# Side-chain swaps in a minibinder against a Chryseolinea NTF2 family protein

How do you cover a sheet of aliphatic and aromatic side chains while also satisfying the histidines and charged groups among them? That is the problem posed by this site on a nuclear transport factor 2 family protein from Chryseolinea, which a 64-residue minibinder meets mainly with one helix and one strand. All structures and outcomes here are computed, and none has been checked by experiment.

Target sequence: MAMIIIVMSVTSCDKPTAAPQKDETVNAAEVGERNKAIVNQYIQASLVGDVATMEMFMAPNFKDHGPVKGDTTRRAAYLERTRKNWENVYGSMKYDRITALSHTEAEGPLKGDWVLEWGSLGVTYKNGRPPVSIKIHVVYKVIDGKITYASSYYNEADALKQQGYTFVPVEDKVKERVIN

Starting binder: ERKVRTVIIEDIEDDDDEIMSFVNFVARWYRDFGGDGYDIDYDVEKYYVDGKVVVKLIVYIEKK

Co-folded model of the target and the binder:
């Protein structure tokens, strides 16, 4: 280990006194990098079904929103569903390409510190279903080192088609789709 | 009143489909948290740093 001893000069140059010159942009960048690291550790745990590690990064009020409108799940139910899916459904998960950026909103309904993640996610299944590869986007809200909210965006119909499902319109249901 | 937000991304393919996928993702994110009471519009600017594309996404947010 190299030890670097920095002897600071006793001149007035050693102490910036102007509050407006503080490294506010550097501090925001440091928070952004920490939040990306938190989200990355969460993602890596989720890719192998390590629910115990996922739980460590989730806030008590954590909420997940899936790609379908109204698909919300609270912390305990989300962890249990994840555990069951890894026991019964998923064979493996791997990102073929993943990118993340940090983004902070200073005001408005999106106020807070966010991590925006996107990539190509590959999934295999235990039940002989064909594997899928999907483009996925996820936002994460991070408060005090914990993920409080996650929301996923992907084409679920594409994932189902890759798994071997076919879709047909309901015969004689044109009136119901218009009327319902 | 029209609000403006800027998002800078440096790790994206120089590919219109990839860029538009990201734009649609950001627009949906603003809409989901702002509710249906906001109009979202955008401009996309590309420039290059050391031969790599950098995308500047300018999001315009206006309450309906």
């Amino acid at each position: 280990m190299a030890m670097i001893i920095i002897v600071m000069s006793v001149t007035s140059c050693d102490k910036p006194t102007a509050a407006p010159q503080k490294d506010e942009t550097v501090n925001a960048a440091e928070v952004g990098e920490r939040n990306k690291a938190i989200v990355n550790q969460y993602i890596q745990a989720s890719l192998v079904g390590d629910v115990a590690t996922m739980e460590m990064f989730m806030a008590p009020n954590f909420k997940d929103h899936g790609p379908v409108k109204g698909d919300t799940t609270r912390r305990a139910a989300y962890l249990e569903r994840t555990r069951k899916n890894w026991e019964n459904v998923y064979g493996s998960m791997k990102y073929d390409r993943i990118t993340a950026l940090s983004h902070t909103e200073a005001e408005g309904p999106l106020k807070g510190d966010w991590v925006l993640e996107w990539g190509s996610l590959g999934v295999t299944y235990k039940n002989g279903r064909p594997p899928v590869s999907i483009k996925i986007h996820v936002v994460y809200k991070v408060i005090d080192g914990k993920i409080t909210y996650a929301s996923s965006y992907y084409n679920e119909a594409d994932a189902l088609k890759q798994q071997g499902y076919t879709f047909v319109p309901v015969e004689d249901k044109v009136k119901e789709r218009v009327i319902n | 009143e029209r609000k403006v937000r800027t998002v800078i991304i440096e790790d994206i393919e120089d590919d219109d489909d990839e860029i538009m996928s990201f734009v649609n993702f950001v627009a949906r994110w603003y809409r989901d948290f702002g509710g249906d009471g906001y109009d979202i519009d955008y401009d996309v600017e590309k420039y290059y740093v050391d031969g790599k594309v950098v995308v500047k996404l300018i999001v315009y947010i206006e309450k309906k």

Each trial is compared with the parent, meaning the best design so far. Swaps are always in the binder, and target residues are marked as such.

## 1. Val4Lys and Phe22Val

Val4, on the strand, has no steady target contact, while Phe22, on the helix, rests against target Leu101 and Trp118. Together, Val4Lys and Phe22Val yield a predicted tighter binder, and both are carried forward.

Lys4 also lacks a steady partner. Val22 keeps only target Trp118, and binder Val26 gains contact with target Leu116. A smaller residue may let the helix settle better, though this trial cannot separate the swaps.

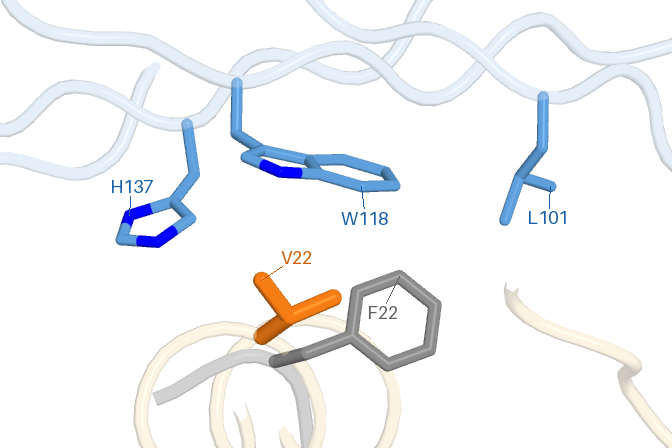
Phe22Val, with the old side chain gray, the new one orange, and target Leu101, Trp118 and His137 blue. Throughout, dashed lines are the polar contacts of just the one model drawn; the text counts only contacts that most of the models share.

## 2. Glu13Asp

Glu13, in a loop, just grazes target Arg97. Should Glu13Asp be made, recognition is expected to continue essentially unaltered, so the parent stays.

Asp13 forms a salt bridge with that arginine and the binder's Asp11 backbone hydrogen-bonds to it, but binder Ile9 loses target Leu101. These changes may cancel.

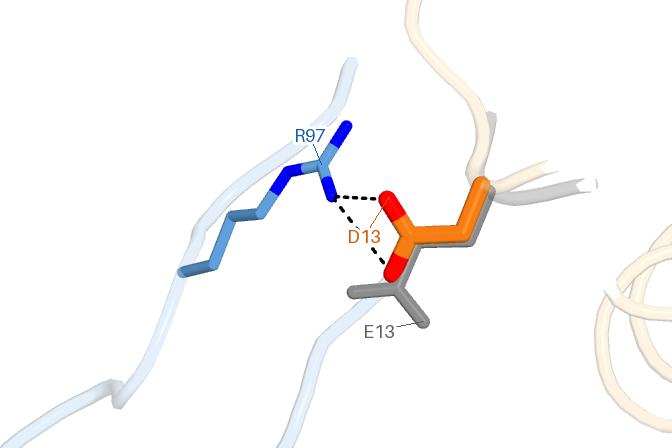
Glu13Asp beside target Arg97.

## 3. Phe33Ala

Phe33, late in the helix, contacts target Leu110, Trp114 and Tyr149. The predicted outcome of Phe33Ala is a gain of affinity, and the swap is kept.

Ala33 sits against target Pro109 and Leu110, while binder Val26 eases off target Leu116. Despite its contacts, the ring was probably too bulky beside this target loop.

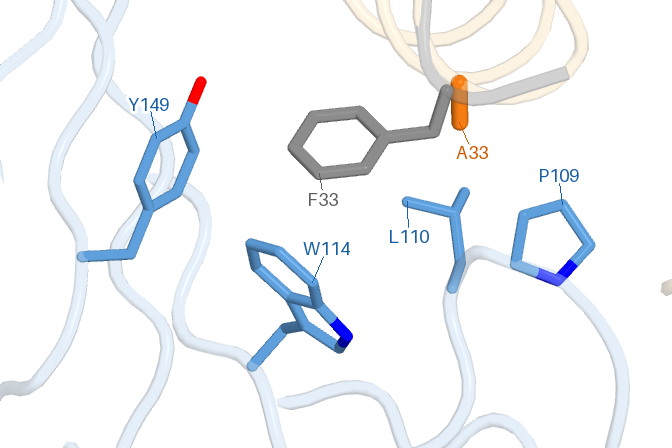
Phe33Ala with target Pro109, Leu110, Trp114 and Tyr149.

## 4. Asp17Val

Asp17, on the helix, has no lasting target contact. The model says Asp17Val weakens the interface, so it is dropped.

Val17 only brushes target Lys135, which explains little. Losing a negative charge near that lysine might matter.

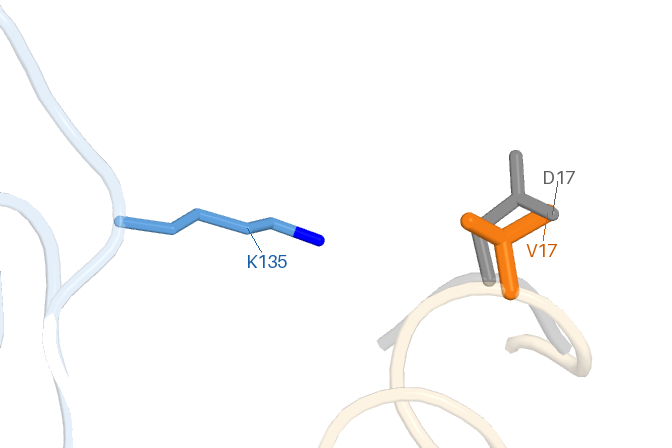
Asp17Val near target Lys135.

## 5. Val7Phe

Val7, on the strand, leans on target Leu101. In predicted binding, Val7Phe improves on the parent and replaces it.

Phe7 spans target Leu101 and His103. The extra coverage apparently outweighs two losses: binder Arg5's salt bridge to target Glu107, and binder Ile9's contact with target Leu101.

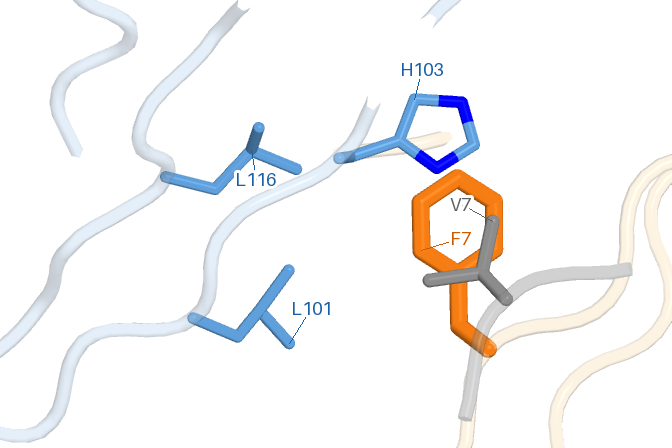
Val7Phe with target Leu101, His103 and Leu116.

## 6. Phe7Leu

Phe7 now lies across target Leu101 and His103. By the model's reckoning, the Phe7Leu variant binds about as well as the parent, which is retained.

Leu7 reaches both residues, although binder Asp11 loses its salt bridge to target Arg97. Nonpolar reach seems to matter more here than aromaticity.

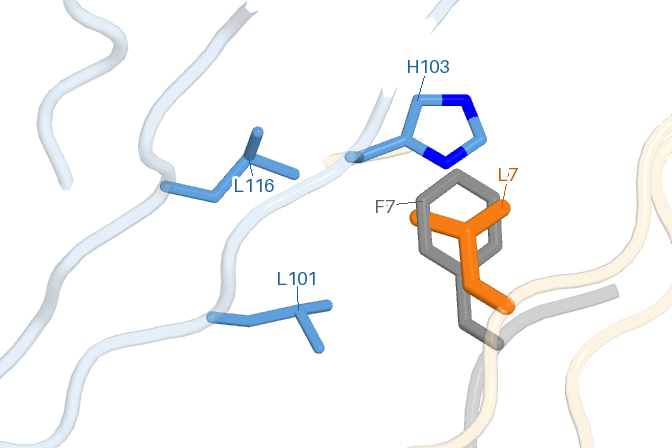
Phe7Leu with target Leu101, His103 and Leu116.

## 7. Lys4Val

Lys4 has no steady partner on the target. Lys4Val, which restores the starting residue, yields a binder predicted to be roughly equivalent, and Lys4 stays.

Val4 makes no steady contact either, suggesting that Phe22Val supplied the gain in trial 1.

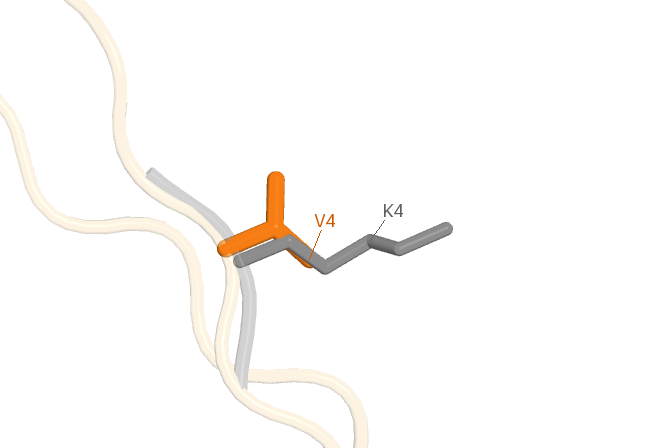
Lys4Val, with no target residue close enough to draw.

## 8. Ala33Leu

Ala33 nestles against target Pro109 and Leu110. Should Ala33Leu be made, recognition is predicted to deteriorate sharply, so alanine remains.

Leu33 touches target Leu110, Trp114 and Tyr149, just as phenylalanine did. Binder Asp32 loses its hydrogen bond to target Tyr153, and binder Asp11 its salt bridge to target Arg97. Bulk here probably shifts the helix.

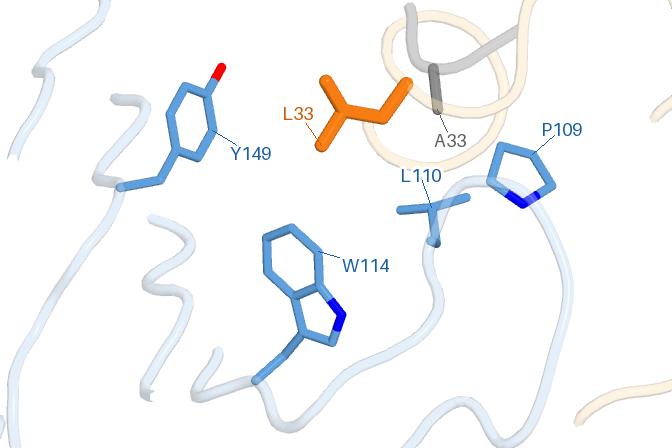
Ala33Leu with target Pro109, Leu110, Trp114 and Tyr149.

## 9. Asp32Phe

Asp32, on the helix, hydrogen-bonds to target Tyr153. For Asp32Phe, the prediction is a large loss of affinity, and the parent stands.

Phe32 finds no stable contact. The swap appears to trade a useful acceptor for the tyrosine hydroxyl for a ring with nothing to cover.

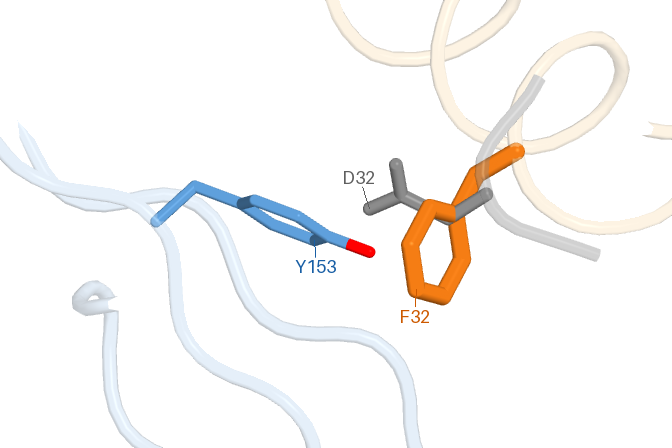
Asp32Phe beside target Tyr153.

## 10. Val22Gln

Val22 rests on target Trp118. The model says Val22Gln greatly weakens the interface, so valine stays.

Gln22 contacts target Thr99 and Trp118, but binder Ile9 loses that tryptophan, and binder Asp11 loses its bonds to target Arg97 and Thr99. A longer, polar side chain likely disrupts a spot suited to something small and nonpolar.

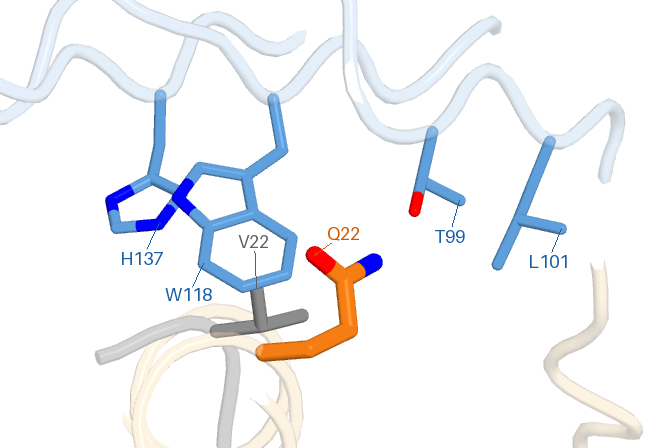
Val22Gln with target Thr99, Leu101, Trp118 and His137.

## 11. Tyr30Leu

Tyr30, on the helix, hydrogen-bonds to target His103 and Glu105 and lies against target Glu105 and Leu110. In predicted binding, Tyr30Leu is a step backward and is not kept.

Leu30 merely skims target Glu105 and Leu110, and binder Asp11's salt bridge to target Arg97 disappears. Losing both hydroxyl and ring plausibly explains the drop.

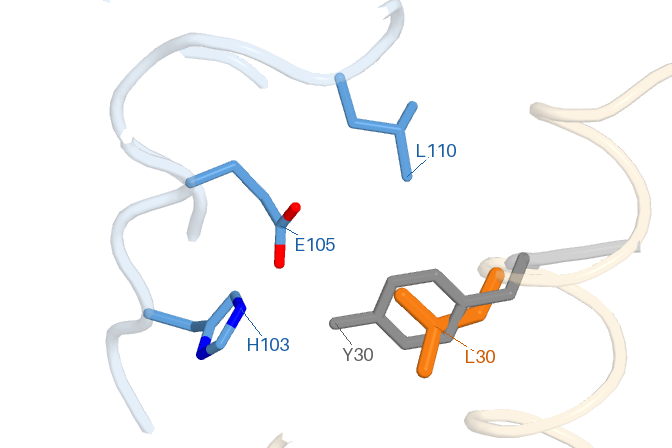
Tyr30Leu with target His103, Glu105 and Leu110.

## 12. Trp29Leu

Trp29, on the helix, covers target His103, Leu110, Trp114, Leu116 and Val139. By the model's reckoning, Trp29Leu gives a weaker binder, so tryptophan remains.

Leu29 contacts target Leu116, Val139 and Tyr153. Binder Arg5 gains a hydrogen bond to the target's Glu107 backbone, and binder Ile61 meets target Pro109, but these apparently cannot replace the broad indole surface.

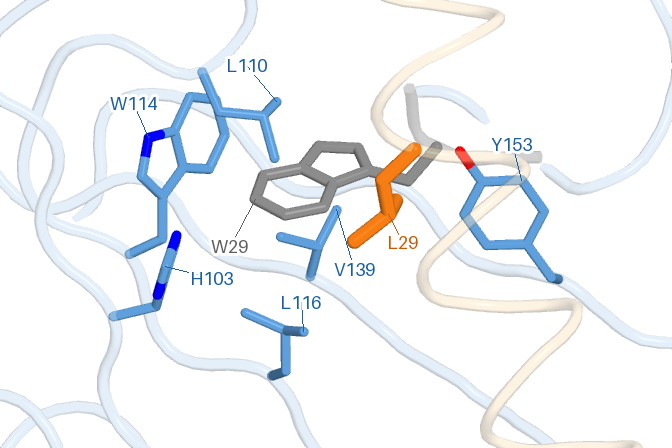
Trp29Leu with target His103, Leu110, Trp114, Leu116, Val139 and Tyr153.

## 13. Val26Trp

Val26, mid-helix, makes only glancing contact with target Leu116. Val26Trp yields a binder predicted to be far looser, and it is discarded.

Trp26 reaches target Leu101 and Leu116, so the contacts alone do not explain the loss. The indole may be too large to fit comfortably between helix and sheet.

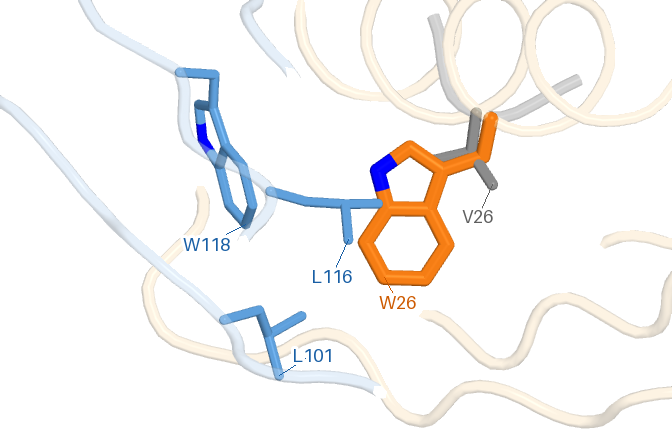
Val26Trp with target Leu101, Leu116 and Trp118.

## 14. Phe7Tyr

Phe7 contacts target Leu101 and His103. Should Phe7Tyr be made, recognition is expected to deteriorate severely, and the parent is kept.

The variant cannot be placed reliably on the target, so its contacts are unknown. Since phenylalanine and leucine both serve, the added hydroxyl may be costly to bury.

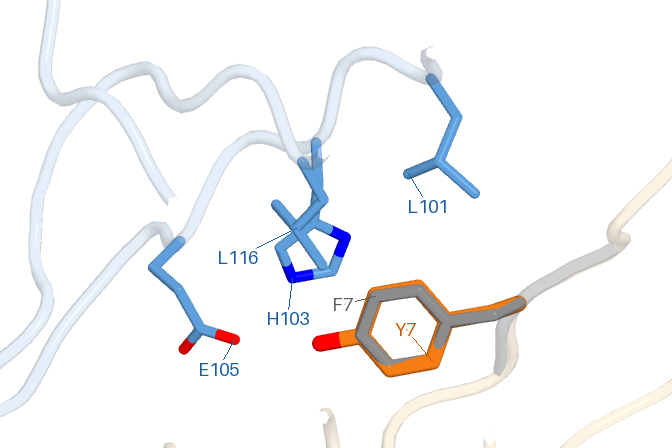
Phe7Tyr laid onto the parent's pose, with target Leu101, His103, Glu105 and Leu116.

## 15. Asp11Lys and Tyr30Phe

Loop residue Asp11 forms a salt bridge with target Arg97 and a backbone hydrogen bond to target Thr99. Tyr30 hydrogen-bonds to target His103 and Glu105. The predicted outcome of Asp11Lys with Tyr30Phe is a large loss of affinity, and neither is kept.

Lys11 only grazes target Ile98. Phe30 still lies against target Glu105 and Leu110, but without the hydrogen bonds. Charge reversal near the arginine, the missing hydroxyl, or both could be responsible.

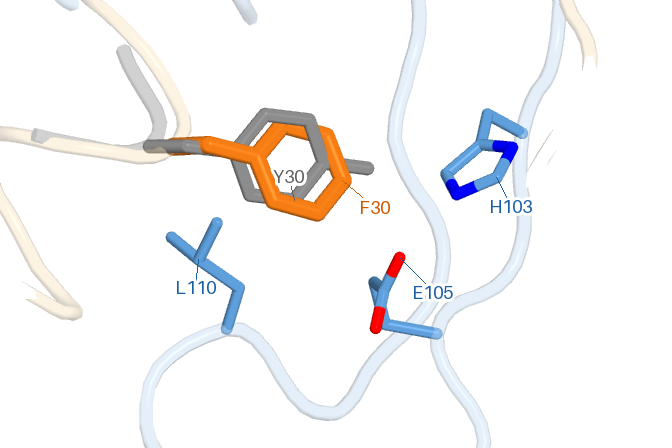
Tyr30Phe with target His103, Glu105 and Leu110.

## 16. Gly34Tyr

Gly34, near the helix end, has no steady target contact. The model says Gly34Tyr strengthens the interface, making this the new parent.

Tyr34 rests on target Pro109, and binder Arg5 regains its salt bridge to target Glu107. Aromatic rings pair well with proline, which may explain the gain, and replacing glycine could also steady the helix.

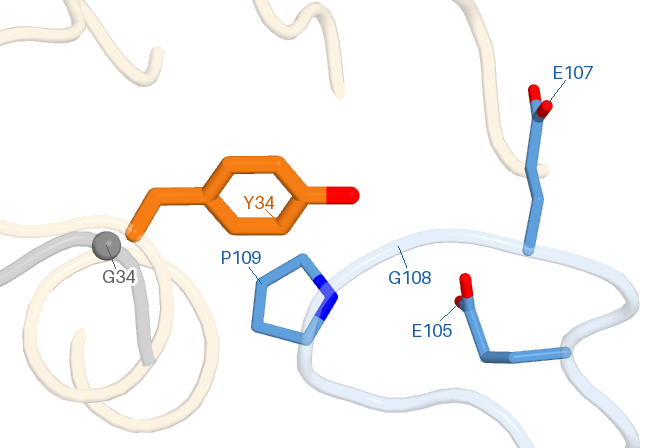
Gly34Tyr with target Glu105, Glu107, Gly108 and Pro109.

## 17. Ile8Trp

Ile8, on the strand, lightly brushes target Leu101. In predicted binding, Ile8Trp is neither a clear gain nor a clear loss, so the parent stays.

Trp8 has no steady target contact, so its bulk probably lies outside the interface.

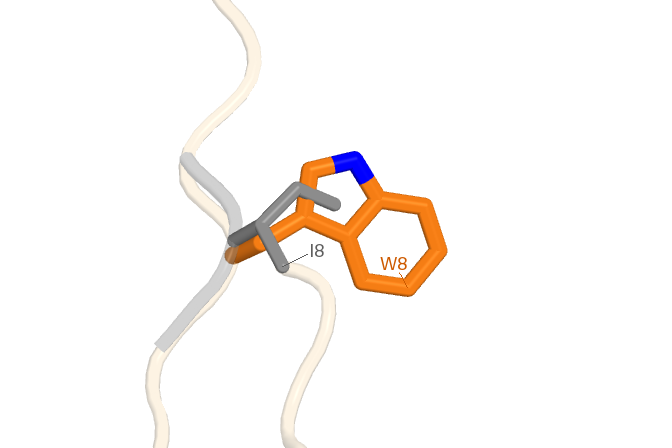
Ile8Trp, with no target residue close enough to draw.

## What this target wants from a binder

The best design overall comes from trial 16 and carries Val4Lys, Val7Phe, Phe22Val, Phe33Ala and Gly34Tyr. It ranks far above the start, and its interface is confidently predicted.

Final binder: ERKKRTFIIEDIEDDDDEIMSVVNFVARWYRDAYGDGYDIDYDVEKYYVDGKVVVKLIVYIEKK

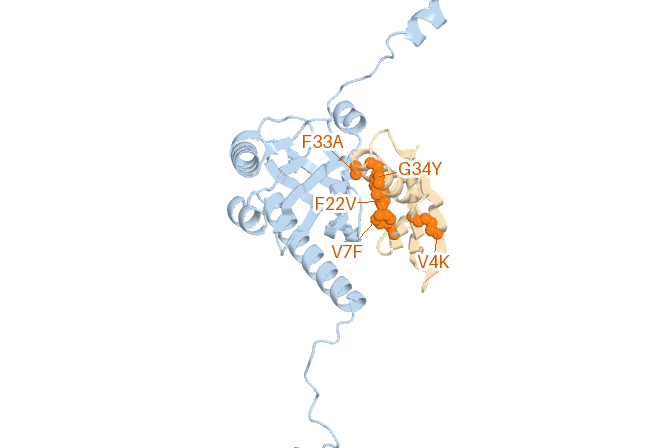
The final complex, with the target pale blue, the binder pale orange, and side chains that differ from the start as orange spheres.

The predictions favor an aromatic core on the binder's helix. Binder Trp29 and the untested Phe25 both cover target Leu116 and Val139, while binder Tyr30 adds hydrogen bonds to target His103 and Glu105. Around them, binder position 7 prefers phenylalanine or leucine, long enough to reach target His103, and position 34 benefits from a tyrosine against target Pro109. Small nonpolar residues do best in between, with valine at binder positions 22 and 26 and alanine at 33.

At the edges, the favored design supplies polar partners: binder Asp32 for target Tyr153, binder Lys3 and Arg5 for target Glu107, and an acidic loop for target Arg97. Binder Asp17 is also worth keeping, whereas positions 4 and 8 tolerate the swaps tried.

The predictions argue against bulk at binder positions 22, 26 and 33, polar groups at 7 and 22, shrinking the rings at 29 and 30, and replacing the aspartates at 17 and 32 with nonpolar side chains.